# Reviewing a minibinder against a DUF934 domain-containing protein

The binder covers a mostly helical surface of a DUF934 domain-containing protein, where methionine and phenylalanine form a nonpolar patch bordered by basic side chains and a largely polar loop. All structures and binding effects described here are computed predictions, not measurements.

Target sequence: MSVIVTDKGFAADDWPGAIASLEALEDGAEAVDLTNTDDPARLGNRLEQLGLIRIAFPSFSDGRGFTLAKRLRRMGYRGRLRAHGPLIADQYAMARRSGFDEVEIPDDLAARQPEDQWLFRADWQNHDYQSQLKR

Starting binder, 72 residues: DSLKEMLKRYLRKLDNKDPAEKLKILDGAINEFEKRIEKRLEGEEDDEELDEDFEVFFYLMYKKSKIIDKLR

Structure prediction before any mutation:
Amino acid sequence: MSVIVTDKGFAADDWPGAIASLEALEDGAEAVDLTNTDDPARLGNRLEQLGLIRIAFPSFSDGRGFTLAKRLRRMGYRGRLRAHGPLIADQYAMARRSGFDEVEIPDDLAARQPEDQWLFRADWQNHDYQSQLKR
Amino acid sequence: DSLKEMLKRYLRKLDNKDPAEKLKILDGAINEFEKRIEKRLEGEEDDEELDEDFEVFFYLMYKKSKIIDKLR
Repeated sequence: MSVIVTDKGFAADDWPGAIASLEALEDGAEAVDLTNTDDPARLGNRLEQLGLIRIAFPSFSDGRGFTLAKRLRRMGYRGRLRAHGPLIADQYAMARRSGFDEVEIPDDLAARQPEDQWLFRADWQNHDYQSQLKR
Repeated sequence: DSLKEMLKRYLRKLDNKDPAEKLKILDGAINEFEKRIEKRLEGEEDDEELDEDFEVFFYLMYKKSKIIDKLR
């Protein structure tokens, strides 16, 4: 089980369908899982149809997922962009600045860093340059 | 020369410091890397350099969180 973190705090995952790997992505799919080392050019014109891209973070210290988020926004992706993995509350502001809309964390991490710690870090809008890259 | 060597220099500054001094040093370094990252997010920067900046930034935040945990 996992928890979705946004500027509003914790929520349940509201994505209704499966999220396929890039290797298993079917035509017409609306969601894809990427590893933090996947080449986003492989999405091609499917980028325009996706409503959710989820990027795997193998550890909190691996910054490659944040760089990938920047690339996706520069390529014109305007759907939901989610970081998934063992991220800590202190990273939330930078995740938003890098282009992520939300962070998905496992339940045991959510229990250790409650919602108020994440909301305290969610004051990212004071450095709001990434909002210029989103529509 | 490298960002890895820069990180080592910051971490050595923590030697023989009390927790309040360590947190002050770490906050300064974190703020510096946050500014580096913000500039590079606005530009068309080399992704490898941005990857390295993020790595250092998050490691410094990890060190800070470990010190805070010991104070609780």

The binder initially engages through helices 2 and 3. Its I37, F54, F57 and F58 gather around target M94, while its E34 and E38 form salt bridges with target R97. Each round applies swaps to the best binder so far, called the reference. Target residues are labelled as such; all others belong to the binder.

## Round 1: E38V and E44W

With E38V and E44W, predicted affinity is essentially unchanged, and the starting design remains the reference. Valine on helix 2 gives up the salt bridge to target R97, while the loop tryptophan rests against target R74, which E44 only grazed. The loss and gain may cancel, or neither may matter much.

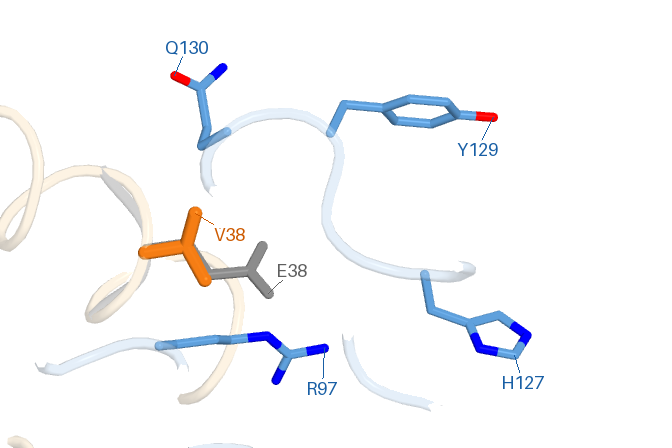
E38V near target R97, with the old side chain gray, the new one orange and target residues blue. These views use one predicted model apiece and draw its polar contacts as dashes; the description keeps to bonds found in a majority of the models.

## Round 2: I37A, L41V, D51Y and Y62V

Combining I37A, L41V, D51Y and Y62V gives a poorer predicted binder. The swaps shorten side chains that met target M94, K70 and F60, and put a bulky ring where D51 hydrogen-bonded to target T67. The variant cannot be placed reliably, so lost packing and crowding are only possible causes.

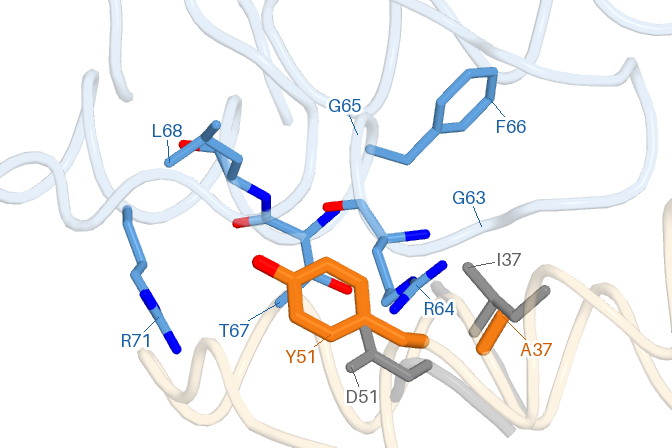
D51Y and I37A overlaid on the reference pose, with target R64, F66 and T67.

## Round 3: I37G and E38D

Predicted affinity falls with I37G and E38D. Glycine removes the side chain that lay against target M94 and tends to destabilize helices; aspartate keeps the charge but has less reach toward target R97. No dependable pose is available to check either explanation.

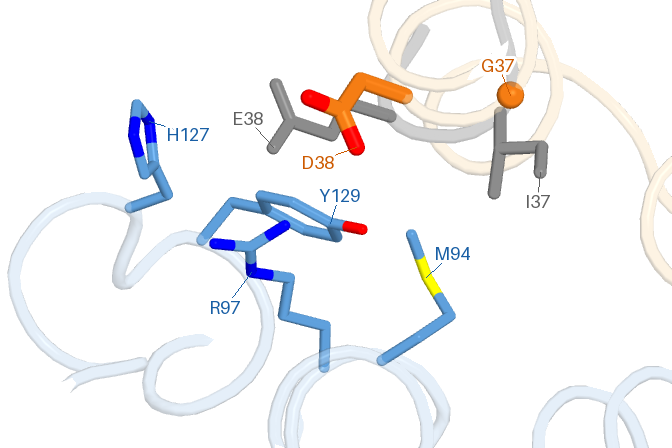
E38D and I37G overlaid on the reference pose, beside target M94 and R97.

## Round 4: D51T and K64R

D51T and K64R make a far better predicted binder, which becomes the reference. On helix 3, T51 keeps the hydrogen bond to target T67, adds one involving backbone, and sits against target G63 and R64. Nearby, binder E55 gains a hydrogen bond to the backbone of target G63, despite approaching the like charge of target D62.

Binder R64 has no steady contact at this stage. A closer fit around the compact threonine is thus the likelier cause, though the swaps are not tested separately.

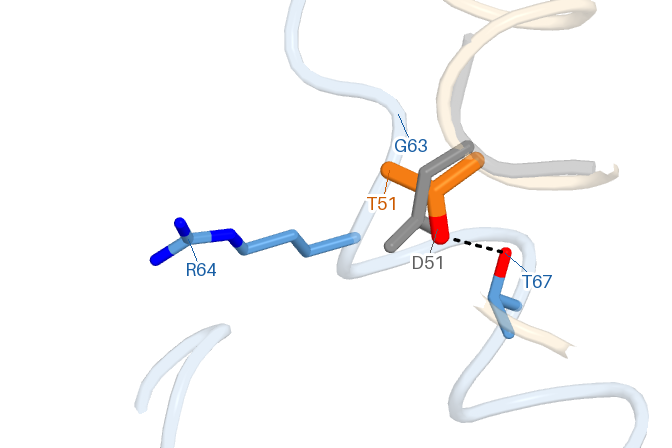
D51T beside target G63, R64 and T67.

## Round 5: L50R, F54Y, E55Q and F58L

With L50R, F54Y, E55Q and F58L, all on helix 3, predicted affinity falls sharply. L50 lay against target K70, where arginine could be repelled, and F54 met target F66 and M94, where a hydroxyl could be costly to bury. The new contacts are uncertain, so the loss cannot be assigned to any one swap.

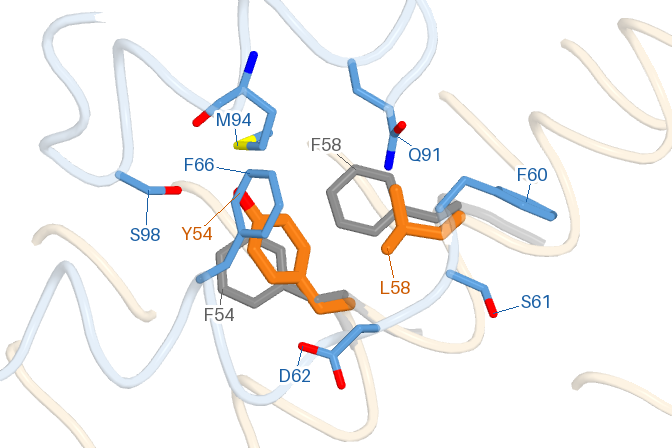
F54Y and F58L overlaid on the reference pose, with target F66, Q91 and M94.

## Round 6: E38I and F58N

With E38I and F58N, predicted affinity rises sharply, and both are carried forward. I38 replaces the salt bridge to target R97 with packing. F58 lay against target S61, F66, Q91 and M94; the smaller N58 still touches target S61 and hydrogen-bonds to target Q91 and the backbone of target D62. Its amide plausibly satisfies polar groups that a phenyl ring only covers. Elsewhere, binder D27 picks up target Y129 and L133.

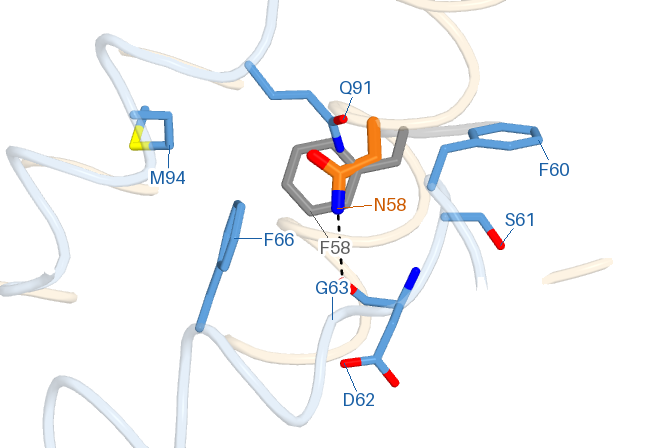
F58N among target S61, D62, F66 and Q91.

## Round 7: I30V and N31T

I30V and N31T yield a poorer predicted binder, so the reference stands. On helix 2, I30 leaned on target Y129, and N31 brushed target Y129 and Q130. Neither replacement keeps a steady contact, and D27 also loses target Y129 and L133, suggesting that this edge of the interface loosens.

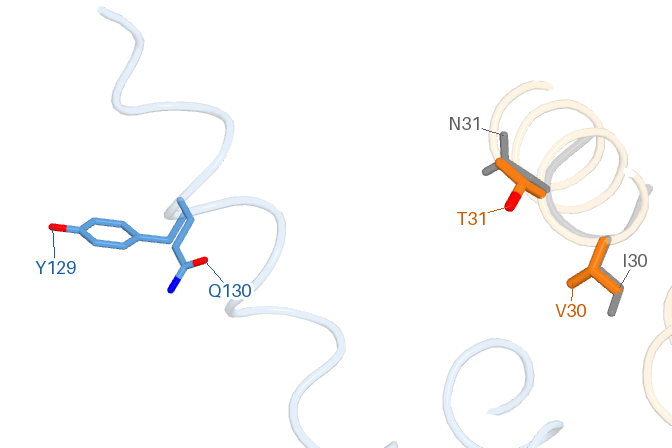
N31T and I30V near target Y129 and Q130.

## Round 8: I37L, G43T, F54I and M61A

I37L, G43T, F54I and M61A yield a better predicted binder, and all four enter the reference. L37 stays on target M94, while T43 loses the backbone hydrogen bond to target R74. I54 retains only target F66 from the ring's partners, and A61 retains only target D90.

The swapped residues gain no partners, so the benefit may come from repositioning. Binder I30 now meets target D90, and D27 leaves target Y129 and L133 to lie against target F120 and form a salt bridge with target R121.

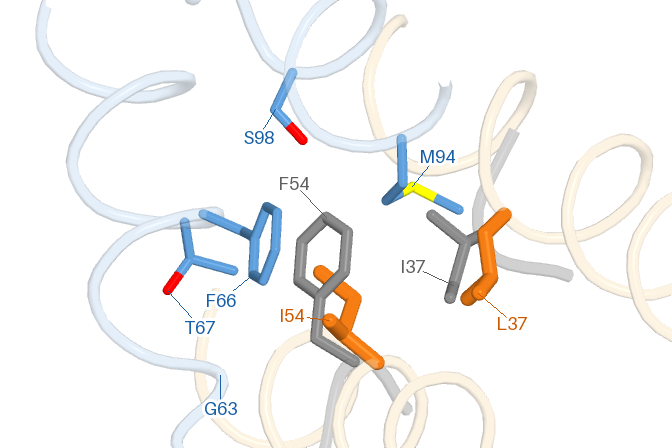
F54I and I37L with target G63, F66 and M94.

## Round 9: L41I and F57R

Predicted affinity falls with L41I and F57R. L41 spanned target K70, R97 and S98, whereas isoleucine, branched nearer the backbone, reaches only the lysine. R57 keeps target M94 but trades packing against target Q91 for a hydrogen bond to the backbone of target D90. That bond apparently does not repay the lost packing.

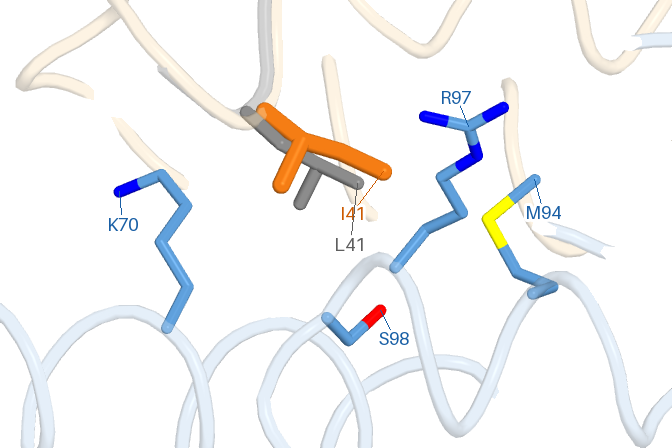
L41I beside target K70, R97 and S98.

## Round 10: I30G and L41V

The I30G and L41V variant is a far poorer predicted binder. V41 still finds several partners, but G30 loses target D90, D27 loses target F120 and R121, and F57 loses target Q91. A new salt bridge from E42 to target R97 evidently does not compensate. Glycine may both remove a support and weaken helix 2.

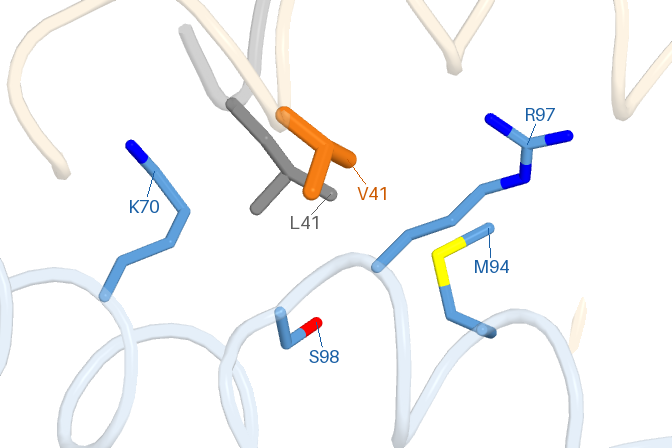
L41V among target K70, M94, R97 and S98.

## Round 11: E42A and F57R

After E42A and F57R, predicted affinity falls. A42 preserves the hydrogen bond to target R74, which needs only the binder's backbone. R57 again exchanges target Q91 for the backbone of target D90. Two losses sharing F57R suggest that phenylalanine suits this site beside target M94 better than a flexible, charged chain.

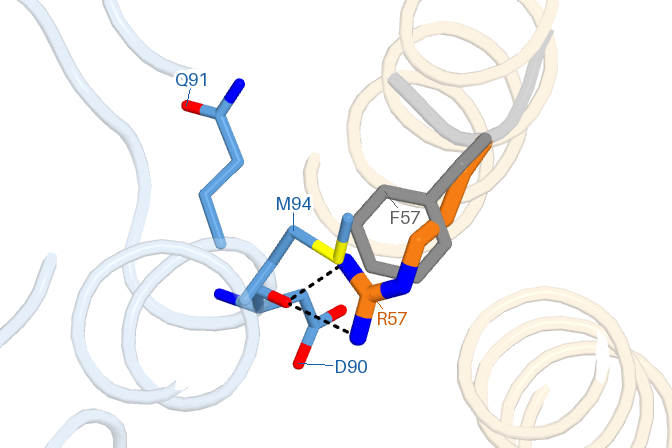
F57R beside target D90, Q91 and M94.

## Round 12: A61Y and R72N

A61Y with R72N produces a much poorer predicted binder. Y61 touches target Q91 as well as target D90, but I30 loses that aspartate, and D27 shifts from target F120 and R121 back to target Y129 and L133. The ring may displace helix 2. At the binder's C-terminus, N72 also loses the arginine's contact with target P114.

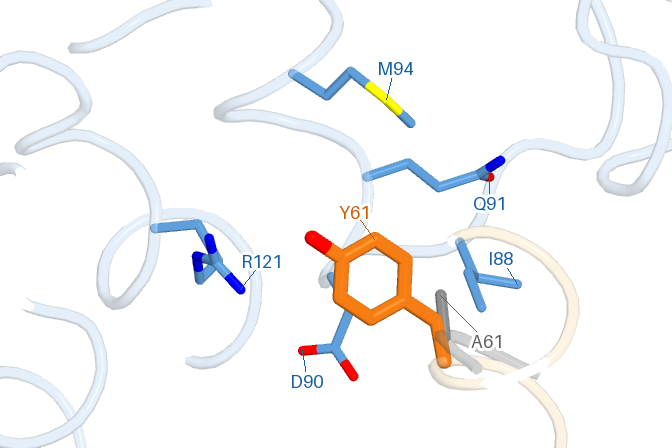
A61Y near target D90, Q91 and R121.

## Round 13: I30V and E45R

With I30V and E45R, predicted affinity falls. The shorter V30 no longer rests on target D90, and D27 lets go of target F120 and R121. In the binder's loop, where E45 only skimmed target K70 and R74, R45 puts positive charge near the latter. Lost packing and repulsion could both contribute.

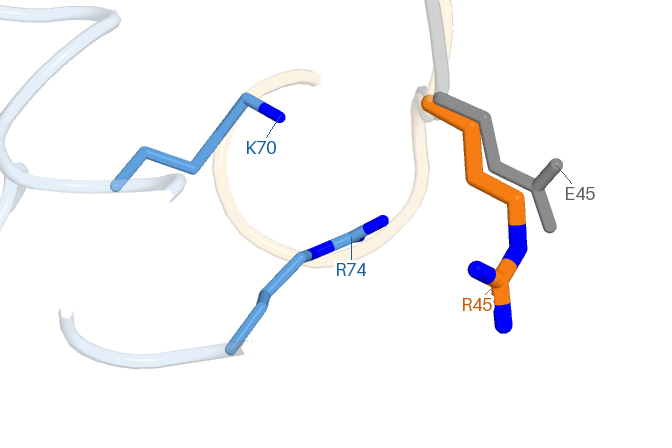
E45R near target K70 and R74.

## Round 14: F57M and R64L

Predicted affinity falls steeply with F57M and R64L. In the current reference, binder R64 forms a salt bridge with target D90, which leucine cannot make, and the F57 ring covers target Q91 and M94. Either change could matter, but the variant has no trustworthy pose to inspect.

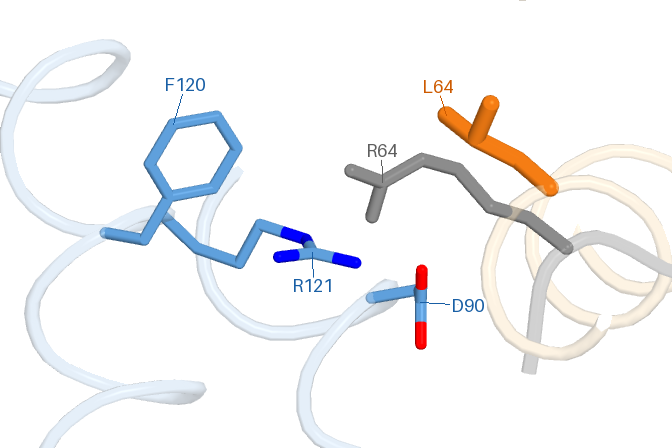
Binder R64L with target D90, F120 and R121.

## Round 15: T51Q and N58R

T51Q and N58R give a poorer predicted binder. Q51 keeps a hydrogen bond to target T67. Where N58 bonded to the backbone of target F60 and S61, R58 reaches that of target S59, F60, D62 and P86. However, L41 and L50 both lose target K70. The longer side chains may gain local contacts at the expense of the overall fit.

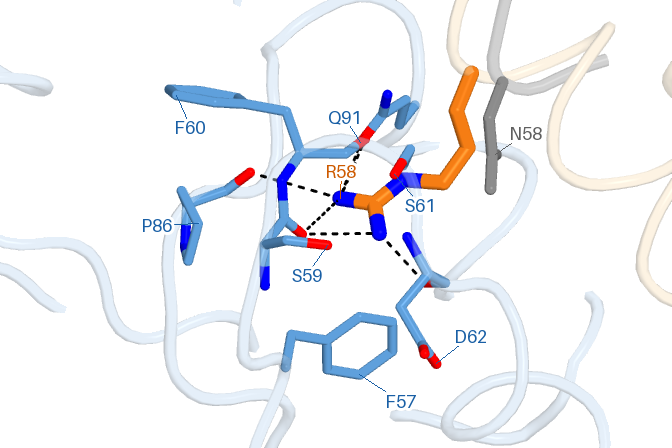
N58R among target S59, F60, D62, P86 and Q91.

## Round 16: N58F and S65M

With N58F and S65M, predicted affinity falls by a wide margin. The restored phenylalanine spreads across the target loop but cannot make the amide's hydrogen bonds to its backbone or to target Q91. M65 extends to target I88, R112 and Q113, where serine made little contact. Together with round 6, this suggests that position 58 benefits more from compact hydrogen bonding than from bulk.

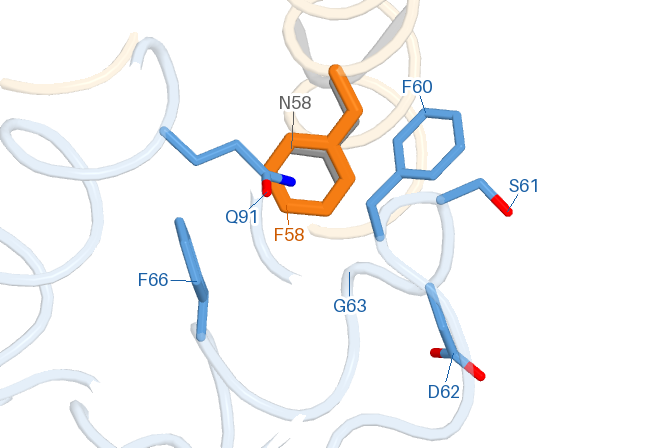
N58F among target F60, S61, F66 and Q91.

## Round 17: E34S and F57I

The E34S and F57I variant is a much poorer predicted binder. E34 and F57 met target M94 from helices 2 and 3, and the smaller replacements may leave it less well covered. This remains conjecture, because the variant's placement is unresolved.

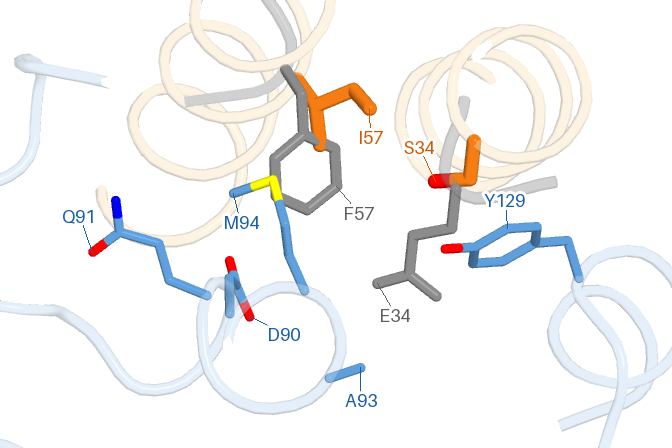
F57I and E34S near target Q91, A93 and M94.

## Round 18: L37M and A61F

After L37M and A61F, predicted affinity falls sharply. M37 loses the leucine's contact with target M94. F61 behaves like the earlier tyrosine: it gains target Q91, while I30 loses target D90 and D27 loses target F120 and R121. The repetition suggests that a ring here disturbs the seating of helix 2.

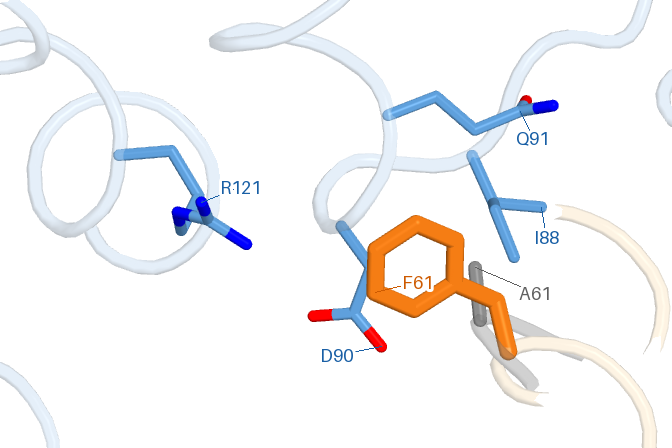
A61F near target I88, D90, Q91 and R121.

## The design carrying I37L, E38I, G43T, D51T, F54I, F58N, M61A and K64R

The round 8 design, which also inherits the swaps of rounds 4 and 6, is the best overall. It is a far better predicted binder than the start, and its interface is modelled with confidence.

Final sequence: DSLKEMLKRYLRKLDNKDPAEKLKILDGAINEFEKRLIKRLETEEDDEELTEDIEVFNYLAYKRSKIIDKLR

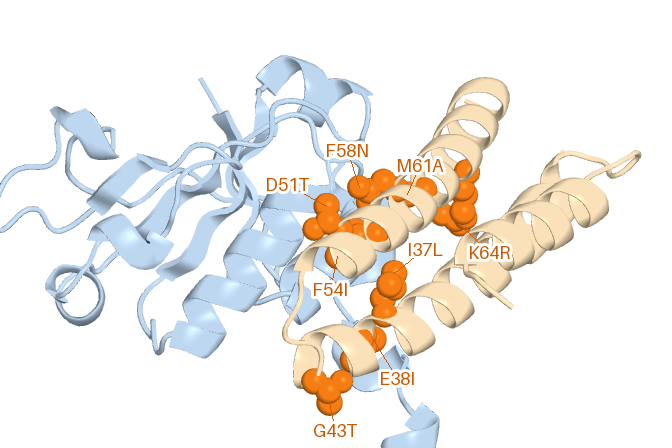
The final complex, with the target pale blue, the binder pale orange and side chains that differ from the start as orange spheres.

## What this target wants from a binder

No swap is tested alone, so preferences at single positions are inferences. At the centre, the predictions favor nonpolar packing: L37 and F57 on target M94, I54 on target F66, I38 on target R97, and L41 between target K70, R97 and S98.

Beside that patch, they favor compact polar side chains. T51 hydrogen-bonds to target T67, and N58 to target Q91 and the backbone of target F60 and S61. Around target D90, they favor isoleucine at binder position 30, a small alanine at 61 and a salt-bridging arginine at 64, an arrangement in which D27 pairs with target R121.

The predictions disfavor rings at binder position 61, longer or aromatic side chains at 51 and 58, shrinking 30 or 37, and the replacements tried for L41 and F57. Extra positive charge near target K70 and R74 also looks unfavorable. A swap that gains local contacts can cost others across the interface, so the seating of both helices deserves checking after every change.